# Designing a minibinder for a PadR-type transcription regulator

The target is the transcription regulator PadR N-terminal domain-containing protein from Luteipulveratus halotolerans.

Target sequence: MPADGRRGGHRRRGGRRGDVRNAALALLAEQPMNGYQIIKAVAERTDDLWRPGPGSVYPALGLLEDEGLIEPQAAEGSGRKVFALTEAGTAYVAEHRDELADPFTPVTGPRDAFVDARREVGQLAMAIQQVVMAGDEQQIAATRTLLADTRRAVYRLLAEDDSTSSA

Starting binder sequence: SEALKEDIRKLFKELYKLLKKVVEKEKKKQFEAFKEALGGTVNKDQLEEFEEAFKIQTKGPFEFFFKVYDFLVNN

Folding the sequences together gives this model.
């Protein structure tokens, strides 16, 4: 039945729970916000499982403004744009209530490769600190080997980006 | 042993340098998208907004990584 359900119009694309557009609309339905406040709110609501960057949030706000769903309030020329839903935006949110009910629900799988790498870096640093503080000789030696291998792999990846496009 | 700990310090320093390059490359990429979304120019307040927003994305784990590096250098 999964194949039939997928062909029957039941898309698992609803699993795009990292949809910046939907998160922005849901947050702006609560109160006016600028892009910084939206980024901060997404991170807080998801316990830092999802930290969208300004390179994704601000383009999404621009598209929503172009669509007439949001508008700037009164911060032009004085600093940060604070956005609010327009009448069309309010109607859109009401009409798409089910799609916007829980835009912050975590799902398995990567939402953003940069965010996933960020998390792994922090966990690696924590583990290394524990080994240096409390590890035995064998654990320290194994950690040195893992770090050397990791350094080599990261360096190779950076060199590949310079000479070839990411495939 | 102290020799193994010194090897770990050196490897962490090299990873720190590589991480800085990755973060700066990503920052430039996101800034261009941010700038384009604002119409192609950015004033002082908008630049500050970008910097603060990008720091949210890198805060915590990257800062902790740099603290671990400082600890390893001093020990």
């Amino acid at each position: 039945m999964p194949a039939d359900g997928r062909r029957g119009g039941h898309r698992r694309r609803g699993g795009r729970r990292g949809d910046v557009r939907n998160a922005a609309l849901a947050l702006l339905a609560e109160q006016p916000m600028n892009g910084y406040q939206i980024i901060k709110a997404v991170a807080e609501r998801t316990d830092d499982l999802w930290r969208p960057g300004p390179g994704s949030v601000y383009p999404a706000l621009g598209l929503l403004e172009d669509e007439g769903l949001i508008e700037p309030q009164a911060a032009e020329g004085s600093g940060r744009k604070v956005f609010a839903l327009t009448e069309a935006g309010t109607a859109y949110v009401a009409e798409h209530r089910d799609e916007l009910a829980d835009p912050f629900t975590p799902v398995t799988g990567p939402r953003d490769a940069f965010v996933d790498a960020r998390r792994e870096v922090g966990q690696l640093a924590m583990a290394i600190q524990q080994v240096v503080m409390a590890g035995d000789e064998q654990q320290i030696a194994a950690t040195r080997t893992l770090l050397a291998d990791t350094r080599r792999a990261v360096y190779r990846l950076l060199a590949e980006d310079d000479s070839t496009s990411s495939a | 042993s102290e020799a193994l700990k010194e090897d770990i310090r050196k490897l962490f320093k090299e990873l720190y340098k590589l991480l800085k390059k990755v973060v700066e490359k990503e920052k430039k990429k996101q800034f261009e998208a941010f700038k384009e979304a604002l119409g192609g120019t950015v004033n002082k307040d908008q630049l500050e907004e970008f910097e603060e927003a990008f720091k949210i994305q890198t805060k915590g784990p990257f800062e902790f990584f740099f603290k671990v590096y400082d600890f390893l250098v001093n020990n």

All structures and binding outcomes here are computational predictions, and none has been measured.

## The target's Arg51 loop and the binder's second helix

The first variant changes the binder by Gly60Pro, in helix 2, where the glycine only grazes target Arg51. Relative to the starting design, the mutation makes a far poorer predicted binder. No reliable bound arrangement emerges, perhaps because proline, rigid and lacking a backbone NH, distorts the helix. The starting design remains the template, the best design so far and the basis of each new variant.

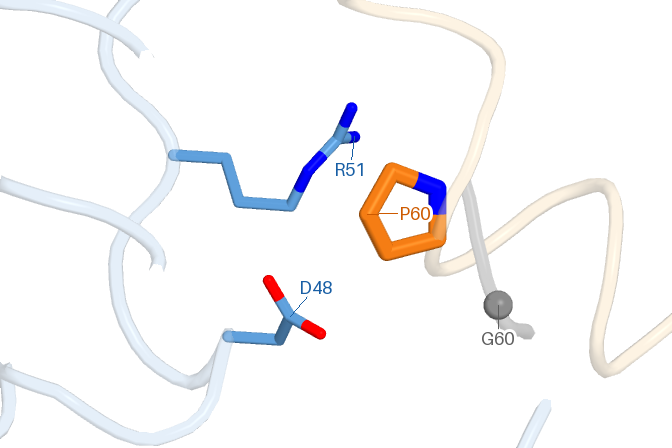
Gly60Pro near target Asp48 and Arg51, with the old side chain gray, the new one orange and target residues blue, as in all the close-ups. Each close-up shows one of several predicted models, with close polar atoms joined by dashes; the discussion ignores those that don't recur across predictions.

The next variant combines Phe50Ile, Phe54Leu and Phe71Ile. The first two phenylalanines rest on target Pro54, and the third on target Met133. Per the model, these mutations probably lower affinity greatly. Again the binder cannot be placed with confidence. Aromatic rings stack well on proline, and losing that fit may matter, although no single mutation can be blamed.

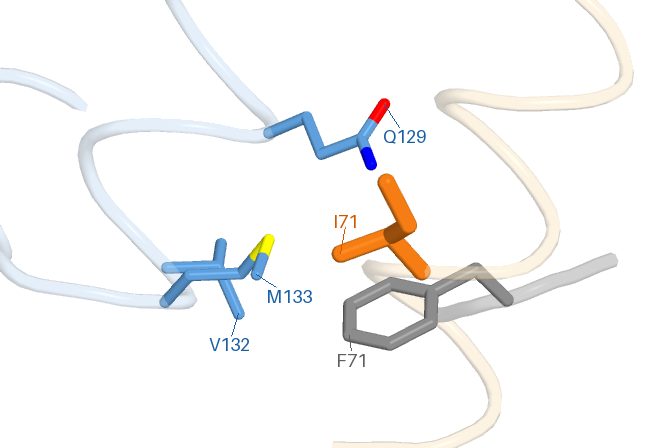
Phe71Ile laid onto the earlier design's pose, beside target Gln129, Val132 and Met133.

## The long helical faces

Glu14Ala alters a helix 1 residue that lies against target Arg151 and forms a salt bridge with it. Given this mutation, the model expects improved binding, and the variant becomes the template. The binder shifts: Ala14 settles against target Val154 and Tyr155, while binder Ser1 gains a backbone hydrogen bond to target Val132. A small, helix-favoring side chain plausibly allows a nonpolar fit worth more than the exposed salt bridge.

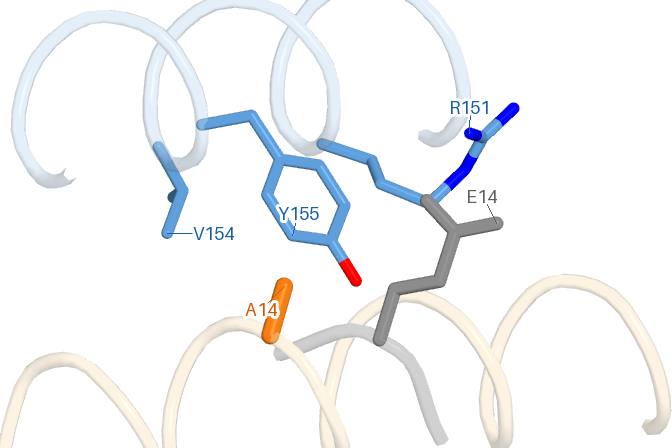
Glu14Ala with target Arg151, Val154 and Tyr155.

Leu4Ile, Lys10Tyr and Ala37His come next, all in helix 1. Leu4 nestles among target Val131, Val132, Thr143 and Arg144, Lys10 skims target Arg151, and Ala37 meets target Tyr58 and Pro59. Predicted binding goes down. Tyr10 and His37 keep the same partners, whereas Ile4 exchanges target Val131 and Thr143 for Ile140. Its branching near the backbone may suit this patch less well.

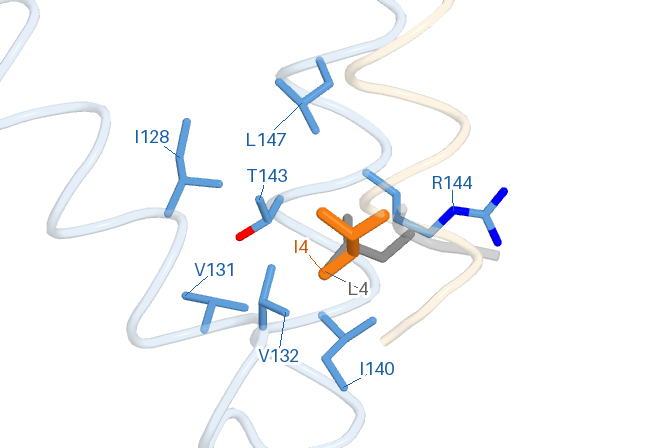
Leu4Ile among target residues including Val131, Val132, Ile140 and Arg144.

Another variant carries Lys10Glu, Phe64His and Val68Thr. Lys10 lies at the edge of target Arg151, while Phe64 and Val68 both contact target Val121, with Phe64 also reaching Arg118. Relative to the template, this variant is predicted to bind worse. Glu10 stays peripheral, and neither His64 nor Thr68 holds target Val121. Making both neighbors polar may leave that hydrophobic surface poorly covered.

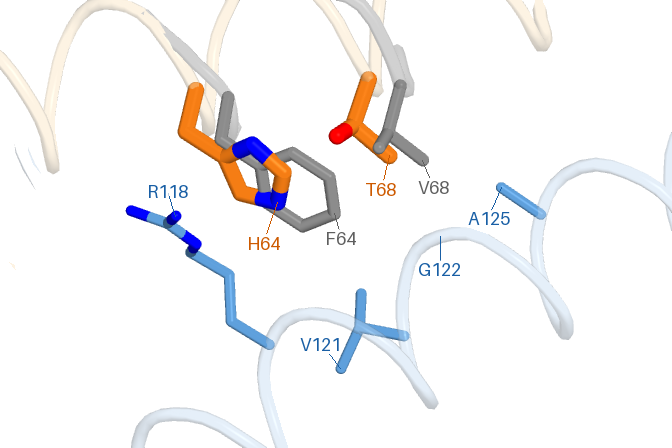
Phe64His and Val68Thr facing target Arg118, Val121, Gly122 and Ala125.

## Around target Tyr36 and Tyr58

Leu15Ala, Glu49Asp and Ile56Leu are tested together. Leu15 touches target Val154, Glu49 hydrogen-bonds to target Tyr58 and leans on Arg80, and Ile56 contacts target Tyr36 and Lys40. The mutations make a poorer predicted binder than the template. The shorter Asp49 forms a salt bridge with target Arg80 but loses Tyr58, Ala15 scarcely reaches target Val154, and Leu56 gives up target Tyr36 while gaining a backbone hydrogen bond to Arg51. The new polar bonds apparently do not repay the losses.

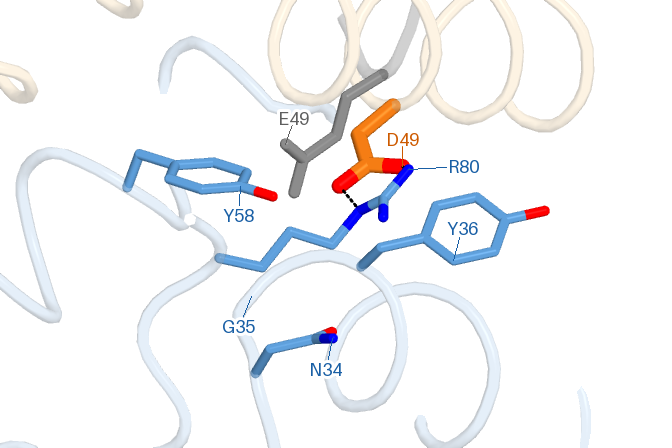
Glu49Asp near target Tyr36, Tyr58 and Arg80.

Gln57Asn shortens a helix 2 residue that lies along target Arg51, Pro52 and Gly53 and hydrogen-bonds to the Arg51 backbone. Per the model, it probably leaves affinity about the same, and the template keeps Gln57. Asparagine retains the side-chain hydrogen bond and the contacts with target Pro52 and Gly53, suggesting that either amide can serve.

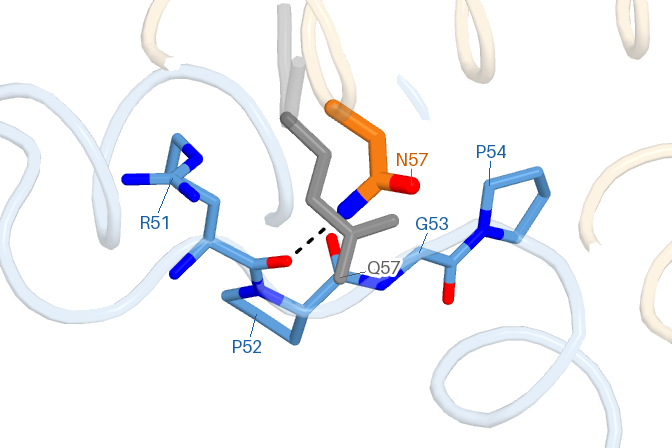
Gln57Asn beside the target segment from Arg51 to Pro54.

The following variant combines Leu18Phe, Gln30Arg and Phe71Leu. Leu18 fits against target Val154, Leu157 and Leu158, Gln30 hydrogen-bonds to the backbone of target Gly55, and Phe71 covers target Ala125, Met126 and Gln129. The model expects greatly diminished binding. Phe18 keeps only target Leu158, Leu71 keeps only target Gln129, and Arg30 finds no stable partner. With separate regions disturbed at once, the damage may be cumulative.

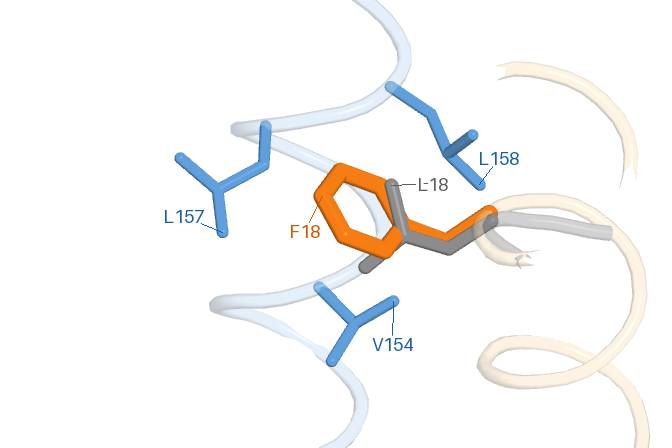
Leu18Phe with target Val154, Leu157 and Leu158.

Val23Thr changes a helix 1 residue with no lasting target contact. Predicted binding falls. Thr23 also stays clear of the target, so the contacts do not explain the result. A polar hydroxyl could disturb the binder's own packing.

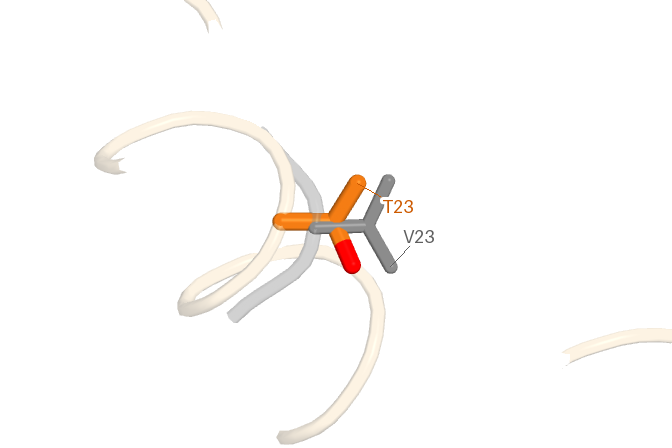
Val23Thr, with no target residue close enough to be drawn.

Next come Leu38Met, Ile56Phe and Phe64His. Leu38 has no consistent partner, Ile56 touches target Tyr36 and Lys40, and Phe64 touches target Arg118 and Val121. Relative to the template, this variant is predicted to bind better, and all three mutations are carried forward. Met38 reaches target Tyr58. Phe56 spreads across target Tyr36, Ile39, Lys40, Ala43 and Arg51, with a backbone hydrogen bond to Arg51, while His64 merely brushes target Gly122. The broader hydrophobic coverage at 38 and 56 is a plausible cause, although neither mutation is tested alone. His64 also appeared in a variant with weaker predicted binding, so it may simply be tolerated.

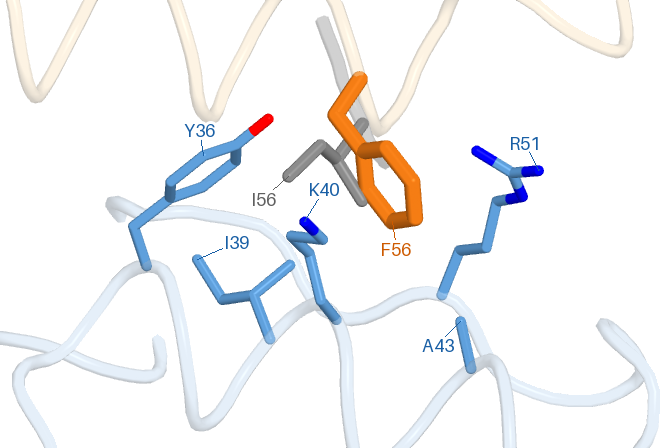
Ile56Phe among target Tyr36, Ile39, Lys40, Ala43 and Arg51.

Phe34Ala, Ala37Leu and Glu52Arg are applied to this new template. Phe34 rests on target Tyr58, Ala37 on target Pro59, and Glu52 on target Tyr36 while forming a salt bridge with Arg80. Together the mutations make a far poorer predicted binder. Ala34 and Leu37 both touch target Tyr58, but the aromatic pairing is gone, and Arg52 puts a positive charge beside target Arg80. Repulsion and altered packing may both contribute.

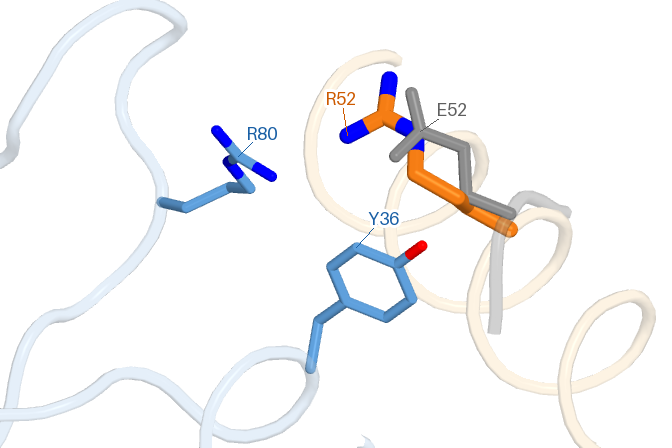
Glu52Arg beside target Tyr36 and Arg80.

## Target Ala125 and the helix around Arg151

Lys21Gln, Val68Phe and Phe71Thr change residues that touch target Leu158, Ala125 and Gln129, respectively. Per the model, they probably do not alter affinity appreciably, and the template stands. Gln21 adds a hydrogen bond to target Asp162, and Phe68 extends to target Val121 and Gly122, but Thr71 almost leaves the surface. Gains and losses may cancel, or these positions may be permissive.

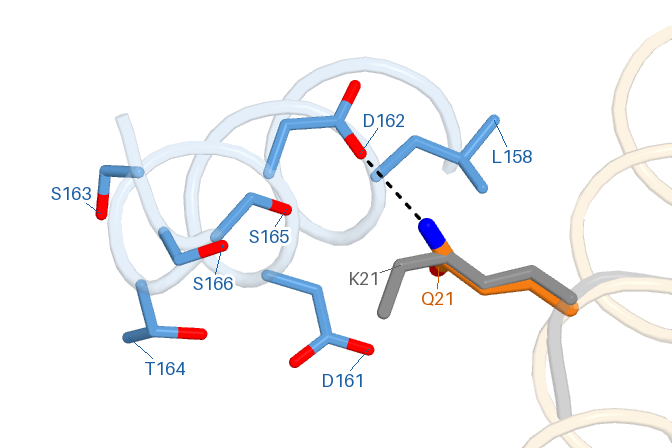
Lys21Gln near target Leu158, Asp161 and Asp162.

Ala14Arg, Leu15Thr and Leu72His follow. Ala14 sits against target Val154 and Tyr155, Leu15 now only grazes target Val154, and Leu72 contacts target Ala125, Ile128 and Gln129. The model expects diminished binding. The binder shifts, with Arg14 moving to target Arg151, Thr15 losing contact and His72 moving to target Val132. Polar replacements probably suit these largely nonpolar patches poorly.

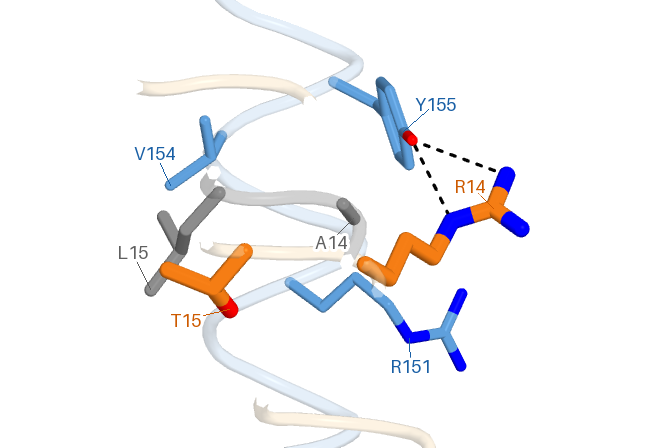
Ala14Arg and Leu15Thr opposite target Arg151, Val154 and Tyr155.

Lys10Arg exchanges positive side chains at a position that just brushes target Arg151. Predicted binding stays put, and Lys10 is retained. Arg10 is equally peripheral, as tyrosine and glutamate were, suggesting that this position offers little direct grip.

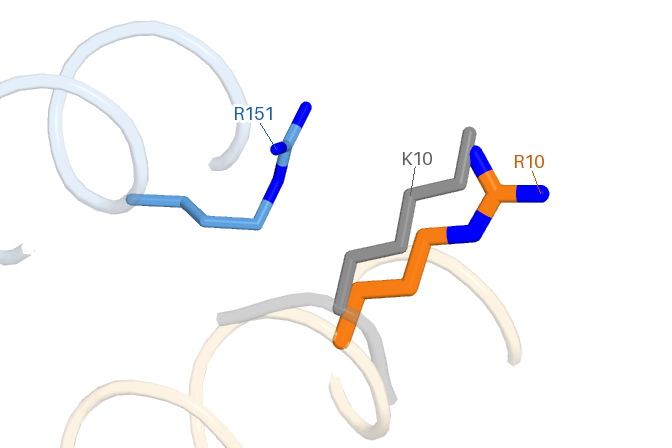
Lys10Arg beside target Arg151.

Lys10Tyr now accompanies Ala14Tyr and Lys17Val. Lys10 skims target Arg151, Ala14 meets target Val154 and Tyr155, and Lys17 lies on target Leu158. Relative to the template, this variant is expected to bind worse. The old contacts persist and Tyr14 adds target Arg151, so lost contacts are not the explanation. Bulk at 14 may hinder close approach, or valine may weaken the helix.

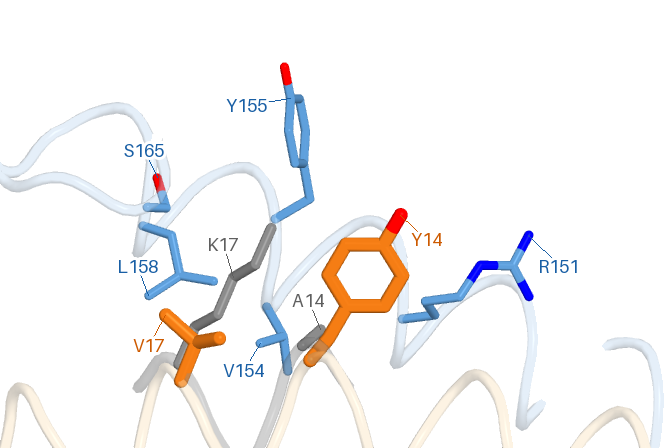
Ala14Tyr and Lys17Val with target Arg151, Val154, Tyr155 and Leu158.

## The patches at target Tyr58 and Thr150

Phe34Ile replaces the binder ring that rests on target Tyr58. This mutation alone makes a far poorer predicted binder than the template. Ile34 touches target Pro54, Gly55 and Tyr58, but binder Ala33 loses target Gly55 and Met38 loses target Tyr58. Consistent with the variant containing Phe34Ala, the flat ring seems to support local packing in a way that smaller aliphatic groups cannot.

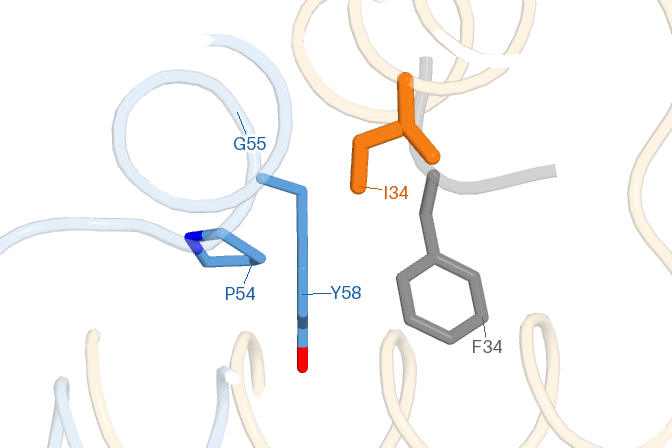
Phe34Ile with target Pro54, Gly55 and Tyr58.

Leu11Phe enlarges a helix 1 residue lying against target Thr150 and Arg151. Per the model, it probably leaves affinity essentially unchanged, and Leu11 stays. Phe11 keeps target Thr150 and trades Arg151 for Leu124 and Leu147, while binder Asp7 loses target Leu147. The ring appears to redistribute packing without improving it.

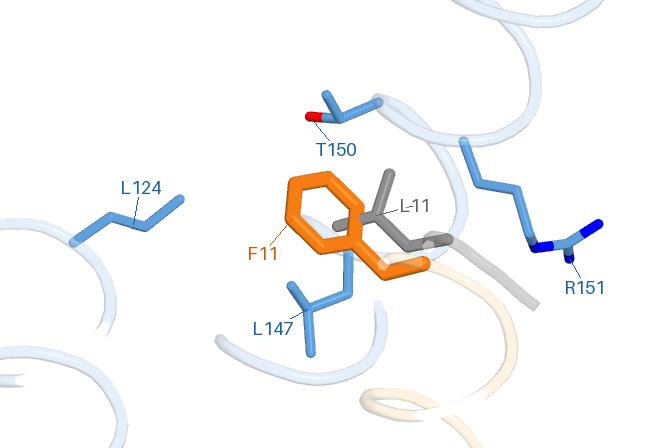
Leu11Phe among target Leu124, Leu147, Thr150 and Arg151.

## What the target asks of a binder

The best design carries Glu14Ala, Leu38Met, Ile56Phe and Phe64His. It is predicted to bind far better than the starting design, and its interface is modelled with confidence.

Final binder sequence: SEALKEDIRKLFKALYKLLKKVVEKEKKKQFEAFKEAMGGTVNKDQLEEFEEAFKFQTKGPFEHFFKVYDFLVNN

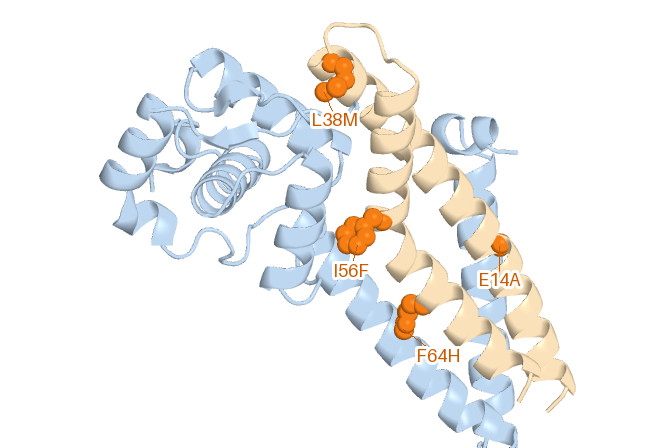
The final complex, with the target pale blue, the binder pale orange and the side chains that differ from the start as orange spheres.

Along the target's C-terminal helices, the predictions favor a nonpolar binder face: leucines at 4, 18 and 72, leucine or phenylalanine at 11, and a small alanine at 14 against target Val154 and Tyr155.

Around target Tyr58, they most clearly favor phenylalanine at binder position 34. Variants with several mutations lend less direct support to Met38 beside it, Phe56 across the target's Tyr36 patch, and Phe50 and Phe54 on target Pro54. The favored polar contacts are binder Gln30 to the target Gly55 backbone, Glu49 to target Tyr58, Glu52 to target Arg80, and an amide at 57 to the target Arg51 backbone.

The predictions argue against proline at binder position 60, isoleucine at 34 and threonine at 23, and more tentatively against bulk at 14 or positive charge facing target Arg80. Throughout, they favor a close fit of the whole surface over extra contacts at any one residue.